Designing a minibinder for the UPF0102 protein GX928_00200

The target is GX928_00200, a UPF0102 protein from an Oscillospiraceae bacterium. The site is one face of a helix together with nearby strands and loops, where hydrophobic side chains lie among charged ones.

Target sequence: MSVGKLGEKAACRYLKKCGYSIVEKNYATRFGEVDIIAIYGDFIVFVEVKTRSLNPMTSALSSVDEYKQDRIRKTAMSYLKIKESDKQPRFDVIEVLYDNRKYKVKEHIVNAF

Starting binder, 63 residues: VSERVRELIERVRRNPNSPALYEEAKDALLESLEKNASAEAFREVMRLFRELRAIRRRAEAAR

Predicted complex (target, then binder):
């Protein structure tokens, strides 16, 4: 299982513990992909998971560039059209750090973009 | 959104019991994001989509 998949697994465990209901993982269309789709109260939440090592030489950039944001929004709209959901869309970023095969959610940026 | 999409939505407002107009407006609305998927465009499209769904639900409930 890849580092990215293990990071997504950690993010899912975190979200479930926080009371989210996971409804899709790795949802893809011709526009792009969304790592996790979850429901939390009146929100339908589209989550981008960023997994990186605890290497001090690595930049701590946690933002999603504008091109990636656009692709995620297009993918989210495709999902919402199919499900015909009335819930409020929200776009989150979860940063997962890994060290010695331990994966930990470092940050959950609610409404990141 | 384009003037065409606005006109389709207005036709749904005037003809709320037409599933065909609803589907046409919904499809056109989603397609508009293929050209511009900024946060601003997304919010506008979502607002209009919710309006279309509310109209559809109200029409279906009126029996």
């Amino acid at each position: 299982m890849s580092v990215g998949k293990l990071g997504e697994k950690a993010a899912c465990r975190y979200l479930k513990k926080c009371g989210y209901s996971i409804v899709e993982k790795n949802y893809a269309t011709r526009f792009g992909e969304v790592d996790i789709i979850a429901i939390y109260g009146d929100f339908i939440v589209f989550v981008e998971v960023k997994t990186r090592s605890l290497n001090p030489m690595t930049s701590a950039l946690s933002s999603v560039d504008e091109y990636k944001q656009d692709r995620i929004r297009k993918t989210a709209m495709s999902y919402l059209k199919i499900k015909e959901s009335d819930k409020q869309p929200r776009f989150d970023v979860i940063e997962v750090l890994y060290d010695n095969r331990k994966y930990k959610v470092k940050e959950h940026i609610v409404n990141a973009f | 959104v384009s003037e065409r999409v606005r006109e389709l939505i207005e036709r749904v407002r005037r003809n709320p019991n037409s599933p065909a107009l609803y589907e046409e407006a919904k499809d056109a609305l989603l397609e508009s994001l293929e050209k511009n998927a900024s946060a601003e465009a997304f919010r506008e499209v979502m607002r209009l989509f919710r309006e279309l769904r509310a109209i559809r639900r109200r029409a279906e409930a009126a029996r």

Every structure and outcome described here is a model's prediction, not an experimental finding.

The binder meets the target with helix 2, helix 3 and the loop between them, covering target Met77 and reaching toward the acidic target residues Glu84 and Asp86. All mutations are in the binder, and each variant is compared with its parent, the best design up to that point.

1. Q: If Phe49Tyr is made, would you expect a stronger or weaker binder? A: Much stronger, by prediction. Phe49, on helix 3, only grazes the target. The added hydroxyl hydrogen-bonds to the backbone of target Leu80 and Ser85, which probably turns a loosely placed ring into an anchor. This variant becomes the parent.

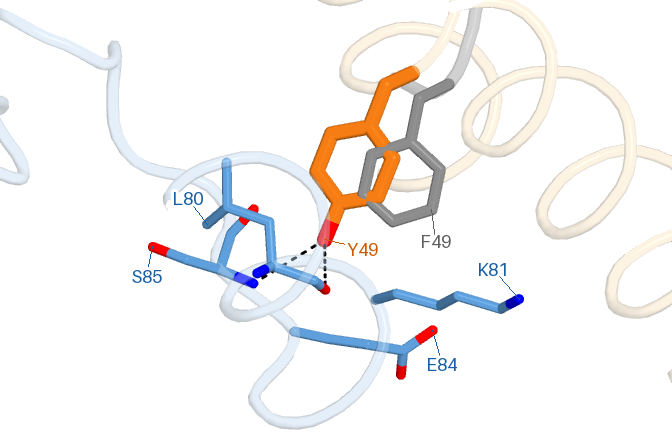
Phe49Tyr beside target Leu80, Lys81, Glu84 and Ser85, with the old side chain gray, the new one orange and target residues blue. Here and below, any dashes link polar atoms that lie close in one sampled model; some don't hold up in repeat predictions, and the text doesn't count them.

2. Q: Assume Glu34Ser + Arg53Lys is introduced. Is binding predicted to drop? A: Yes, steeply. On helix 2, Glu34 forms a salt bridge with target Arg30 and rests on target Phe31, whereas the short serine hardly reaches the surface. On helix 3, Lys53 keeps arginine's bridge to target Asp86 but loses the one to target Glu84. Either lost charge pair could matter, and the parent stays.

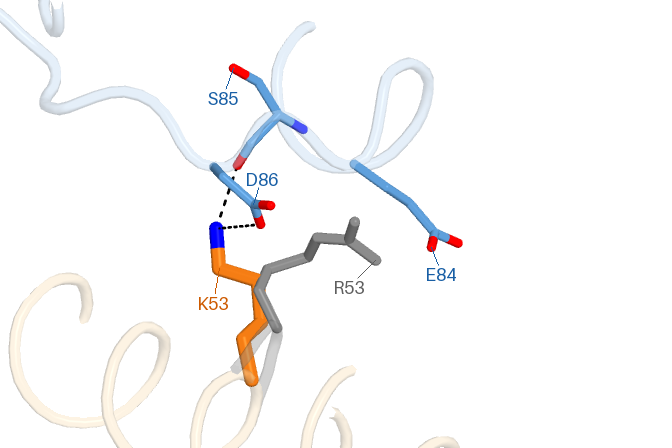
Arg53Lys with target Glu84, Ser85 and Asp86.

3. Q: Is the Lys26Arg + Leu30Phe + Glu31Leu + Phe42Ile variant predicted to bind less or more avidly than the parent? A: Less avidly. Positions 26 and 30 on helix 2 keep their partners, but Leu31 gives up a salt bridge to target Lys81. On helix 3, the smaller Ile42 picks up target Met77 while losing target Ala76 and Pro89. The blame cannot be pinned on one mutation, and none is kept.

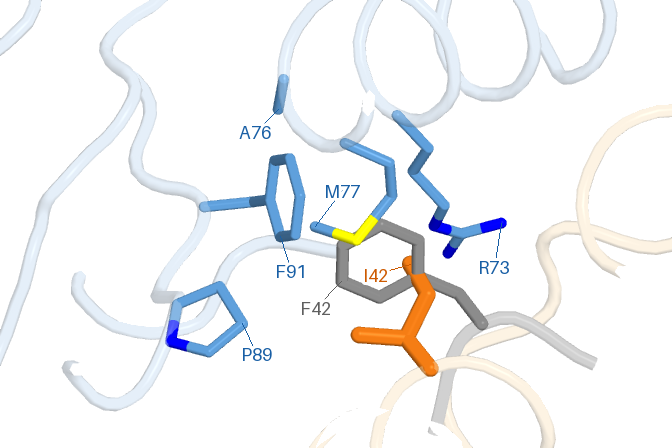
Phe42Ile among target Arg73, Ala76, Met77, Pro89 and Phe91.

4. Q: With Tyr22Glu + Glu23Met + Lys26Asp + Glu31Ser, would you call the modelled binder stronger or weaker? A: Far weaker. Helix 2 loses Tyr22's hydrogen bond and Lys26's salt bridge to target Glu84, as well as Glu31's bridge to target Lys81. Replacing two partners of a glutamate with acids plausibly trades attraction for repulsion. The parent stands.

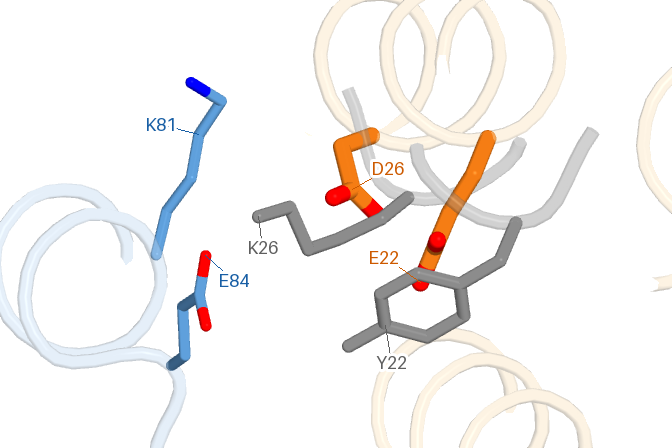
Lys26Asp + Tyr22Glu near target Lys81 and Glu84.

5. Q: Suppose Tyr49Glu + Arg57Tyr is introduced. Does predicted binding fall? A: Yes, by a lot, so neither mutation is kept. Charged glutamate has no hydrogen to donate, and the bonds to the backbone of target Leu80 and Ser85 vanish. Further along helix 3, Tyr57 loses arginine's salt bridge to target Asp86. Neither new residue finds a lasting contact.

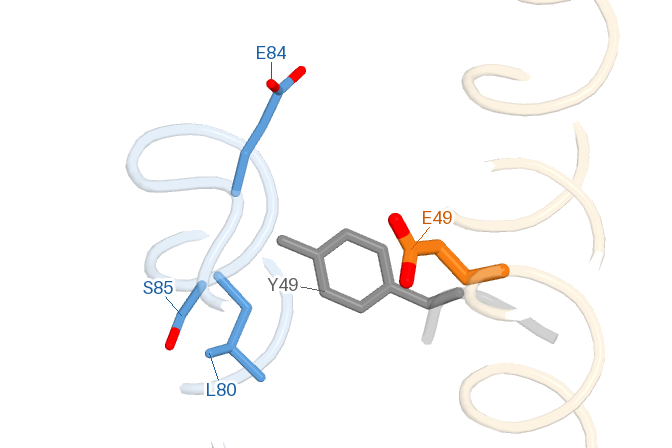
Tyr49Glu with target Leu80, Glu84 and Ser85.

6. Q: Can you tell whether Lys35Glu + Phe42Tyr + Arg50Pro + Arg57Gln is expected to bind less or more avidly? A: Far less avidly, and it is set aside. The variant cannot be placed reliably on the target, so its contacts are unknown. In the parent, Phe42 nestles among target Arg73, Ala76, Pro89 and Phe91, and Arg50 hydrogen-bonds to target Gln88. A hydroxyl may fit that pocket poorly, and proline may distort helix 3.

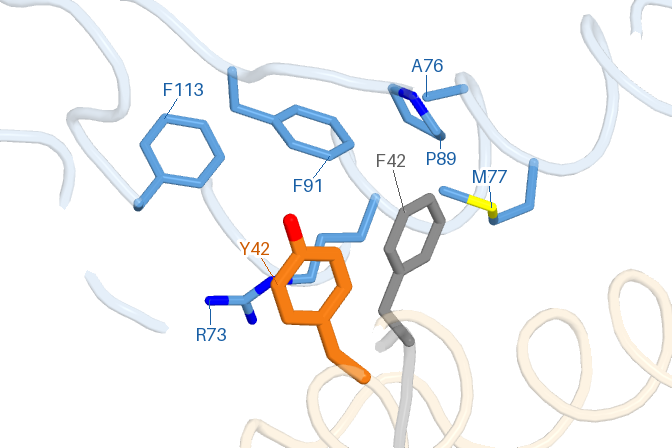
Phe42Tyr among target Arg73, Ala76, Met77, Pro89, Phe91 and Phe113.

7. Q: If Leu30Met + Leu33Val is made, is the predicted binder stronger or weaker? A: Stronger. Leu30 lies against target Met77 and Lys81, and the longer, flexible methionine also reaches target Phe31 and Ser78. Val33 keeps target Met77 and adds target Lys74. Helix 2 seems to fit the target more snugly, though neither mutation is tested alone. Both are carried forward.

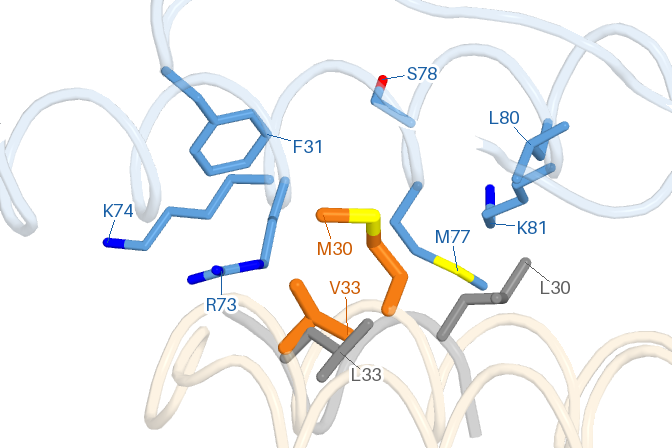
Leu30Met + Leu33Val facing target Phe31, Lys74, Met77, Ser78 and Lys81.

8. Q: Assume Asp27Gln + Arg57His is introduced. Is binding predicted to drop? A: No, it is predicted to stay about level. Salt bridges to target Lys81 and Asp86, respectively, give way to hydrogen bonds and packing with the same partners. Polar contact may be enough here without a full charge. The parent is retained.

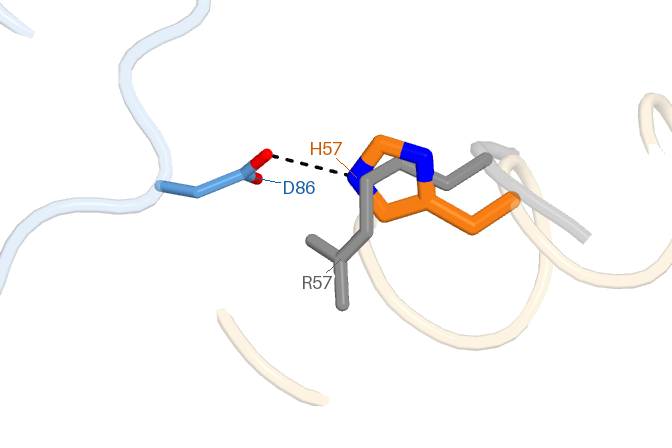
Arg57His beside target Asp86.

9. Q: Would you expect Ala39Gly to bind less or more avidly than the parent? A: About equally, by prediction. At the start of helix 3, either residue merely brushes target Arg73, so removing the methyl group probably takes little from the interface. The mutation is not kept.

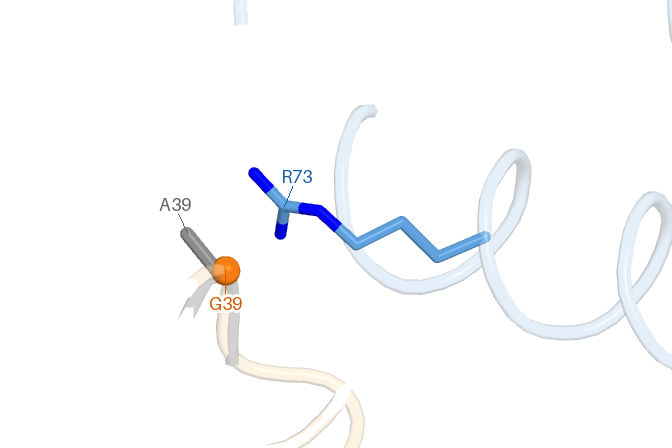
Ala39Gly near target Arg73.

10. Q: If Phe42Met is made, would you call the computed binding stronger or weaker? A: Much weaker. The phenyl ring sits against target Arg73, Pro89 and Phe91, while methionine meets target Lys74 and Met77 instead. The binder shifts, and its Lys26 loses target Lys81 and Glu84. The rigid ring appears to hold the whole interface in register, and Phe42 stays.

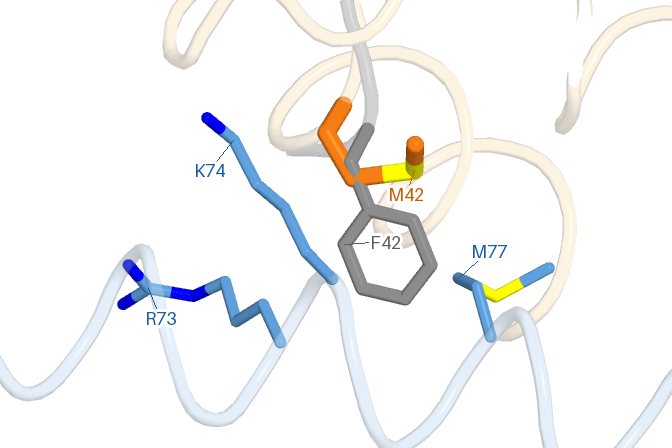
Phe42Met with target Arg73, Lys74 and Met77, the old binder overlaid on the new pose.

11. Q: Suppose Pro19Glu + Glu51Gln + Arg57His + Arg58Ala is introduced. Does predicted binding fall? A: No, it rises, and all four mutations pass into the parent. His57 replaces a salt bridge to target Asp86 with a hydrogen bond, as in variant 8. Positions 19, 51 and 58 make no lasting target contact before or after, so the contacts do not explain the gain.

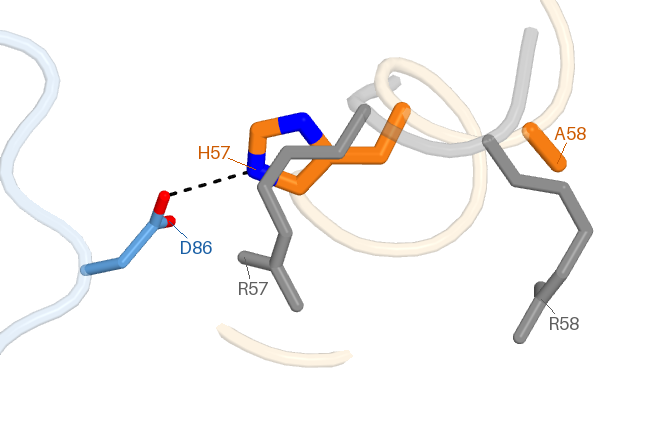
Arg57His + Arg58Ala with target Asp86.

12. Q: Is Ala37Pro predicted to bind less or more avidly than the parent? A: About as avidly. In the connecting loop, both residues rest on target Asp70 and Lys74 and hydrogen-bond through their backbone to target Arg73. The loop apparently accommodates proline's restricted geometry. The parent keeps alanine.

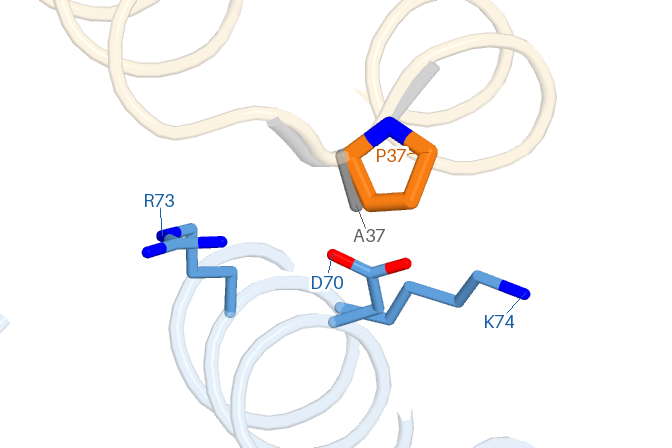
Ala37Pro beside target Asp70, Arg73 and Lys74.

13. Q: With Ser38Thr + Val45Leu + Met46Phe + Tyr49Arg, would you expect a stronger or weaker binder? A: Far weaker in the prediction, with no trustworthy placement on the target. In the parent, Ser38 is a peripheral loop residue, Val45 touches target Met77, and Met46 touches target Leu80 and Pro89. Extra bulk at 45 and 46 might crowd this face of helix 3, but its effect cannot be separated here from that of replacing Tyr49. Nothing is carried forward.

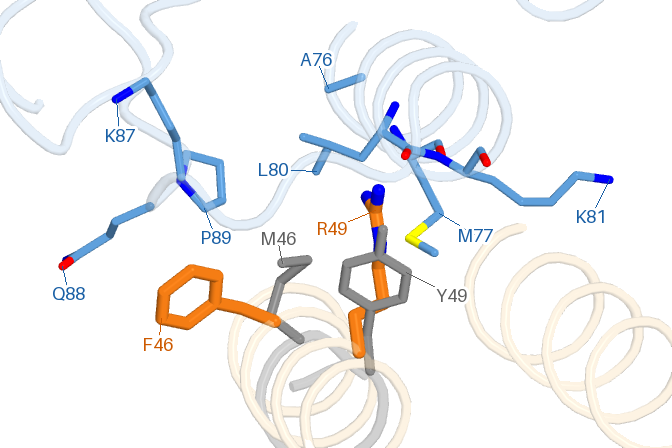
Tyr49Arg + Met46Phe overlaid on the parent's pose, near target Met77, Leu80, Lys81 and Pro89.

14. Q: Assume Tyr49Arg + His57Ile is introduced. Is binding predicted to drop? A: No, it holds roughly level, and the parent stays. Arginine, also a hydrogen-bond donor, preserves the bonds to the backbone of target Leu80 and Ser85, suggesting that Tyr49Arg alone does not account for variant 13. Ile57 loses the hydrogen bond to target Asp86 with no evident net cost.

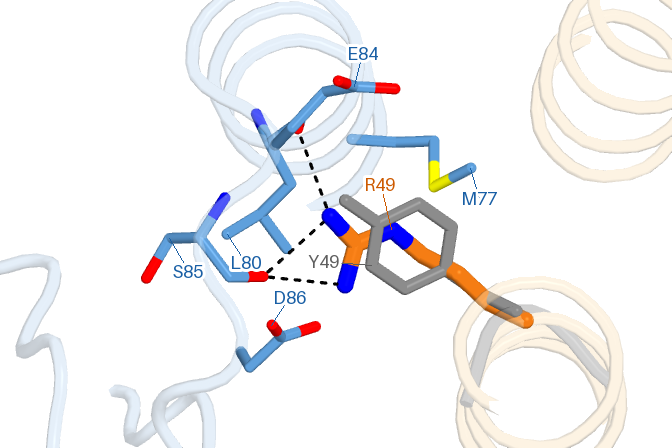
Tyr49Arg with target Met77, Leu80, Glu84, Ser85 and Asp86.

15. Q: Can you tell whether Lys26Ser + Met30Phe + Val33Phe + Tyr49Phe is expected to bind less or more avidly? A: Far less avidly. All three new rings find target surface, including Met77. However, Ser26 loses the salt bridge to target Glu84, as does the unchanged Arg53, and Phe49 cannot hydrogen-bond to the target backbone. Hydrophobic packing seems a poor substitute for these polar links. The parent stands.

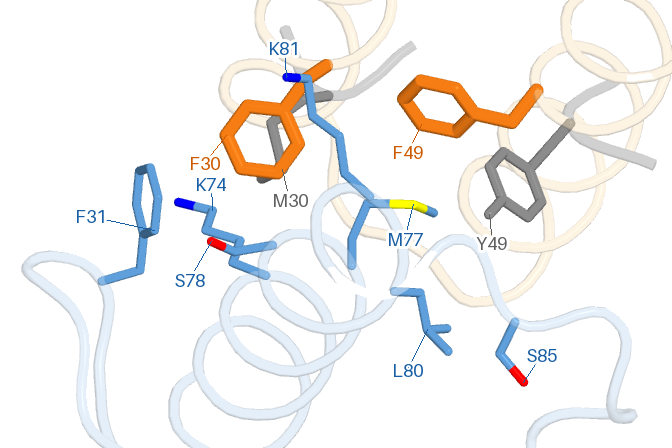
Met30Phe + Tyr49Phe among target Phe31, Met77, Ser78, Leu80, Lys81 and Ser85.

16. Q: If Lys26Pro + Phe42His is made, is the modelled binder stronger or weaker? A: Much weaker, and its position is too uncertain to assign contacts. Proline removes the charge that pairs with target Glu84 and may kink helix 2. Histidine offers a smaller, more polar ring where Phe42 meets target Met77, Pro89 and Phe91. Either could be responsible, and neither is kept.

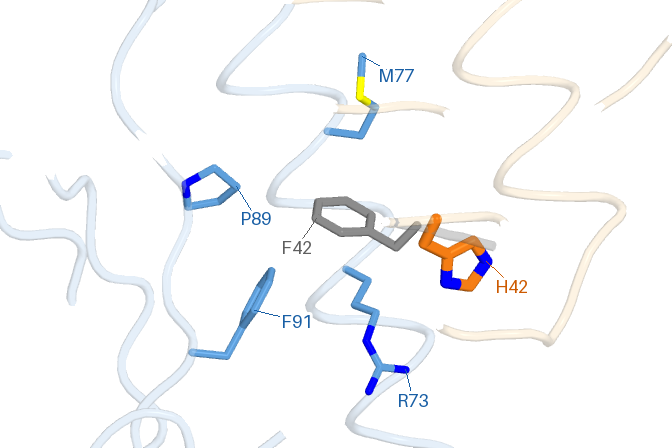
Phe42His overlaid on the parent's pose, with target Arg73, Met77, Pro89 and Phe91.

17. Q: Suppose Tyr49Arg + His57Arg is introduced. Does predicted binding fall? A: No, it stays much the same. Arg49 again bonds to the backbone of target Leu80 and Ser85, and Arg57 restores the salt bridge to target Asp86. Variant 14 fares similarly with isoleucine at 57, so that bridge probably adds little. The parent is unchanged.

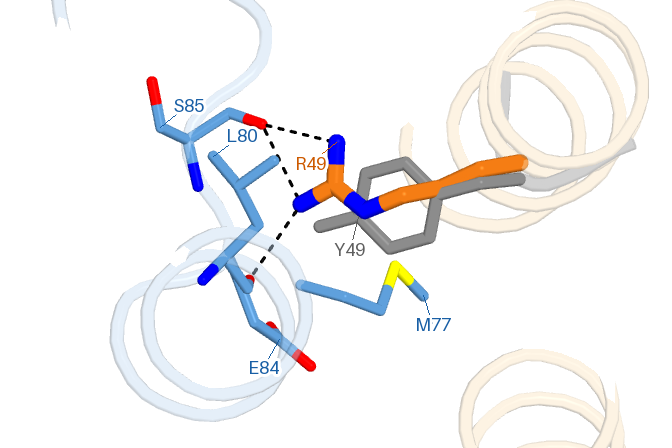
Tyr49Arg beside target Met77, Leu80, Glu84 and Ser85.

18. Q: Is Ala39Met predicted to bind less or more avidly than the parent? A: About equally, and it is not adopted. Despite its length, methionine only skims target Arg73, as alanine does. Together with the glycine variant, this suggests that position 39 lies outside the working interface.

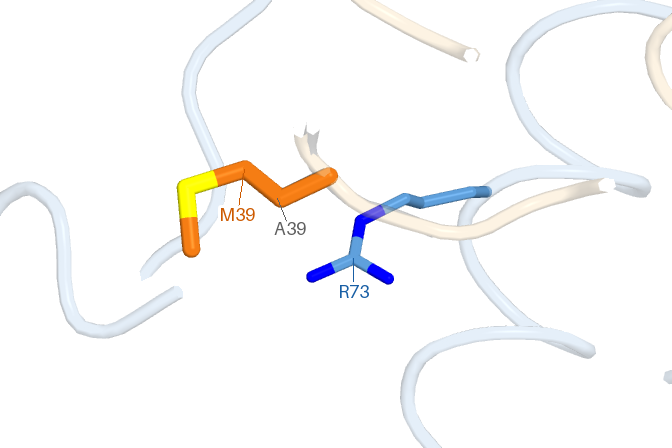
Ala39Met near target Arg73.

The best design is variant 11, which carries Pro19Glu + Leu30Met + Leu33Val + Phe49Tyr + Glu51Gln + Arg57His + Arg58Ala. It is predicted to bind far better than the starting design, through a confidently modelled interface.

Final sequence: VSERVRELIERVRRNPNSEALYEEAKDALMESVEKNASAEAFREVMRLYRQLRAIRHAAEAAR

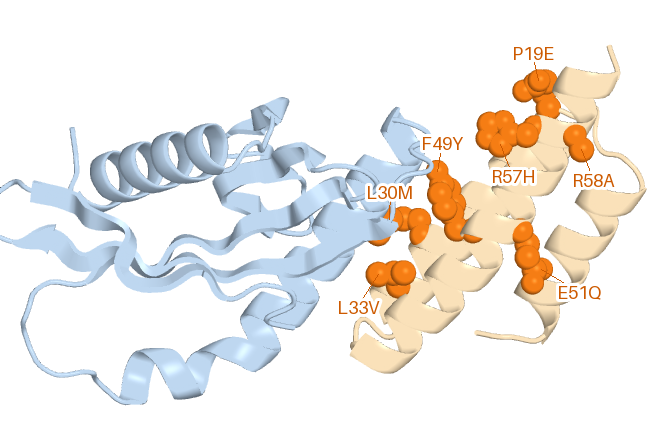
The whole final complex, with the target pale blue, the binder pale orange and side chains that differ from the start as orange spheres.

Against this target, the predictions favor two anchors on binder helix 3. One is phenylalanine at 42, seated against target Arg73, Pro89 and Phe91. Every variant replacing it fares worse, though only methionine is tested alone. The other is a long hydrogen-bond donor at 49 that reaches the backbone of target Leu80 and Ser85: tyrosine, with arginine an apparent alternative.

Around target Met77 and Leu80, they favor nonaromatic hydrophobic side chains, namely the binder's Met30, Val33, Val45 and Met46. At the rim they favor complementary charges, with binder Lys26 and Arg53 facing target Glu84 and binder Glu34 facing target Arg30. Both preferences are inferred from combined mutations. Binder positions 37, 39 and 57 appear more forgiving.

The predictions argue against removing the ring at 42 or the donor at 49. Less certainly, they also argue against acids facing target Glu84, extra bulk at 45 and 46, and proline in the middle of either contact helix.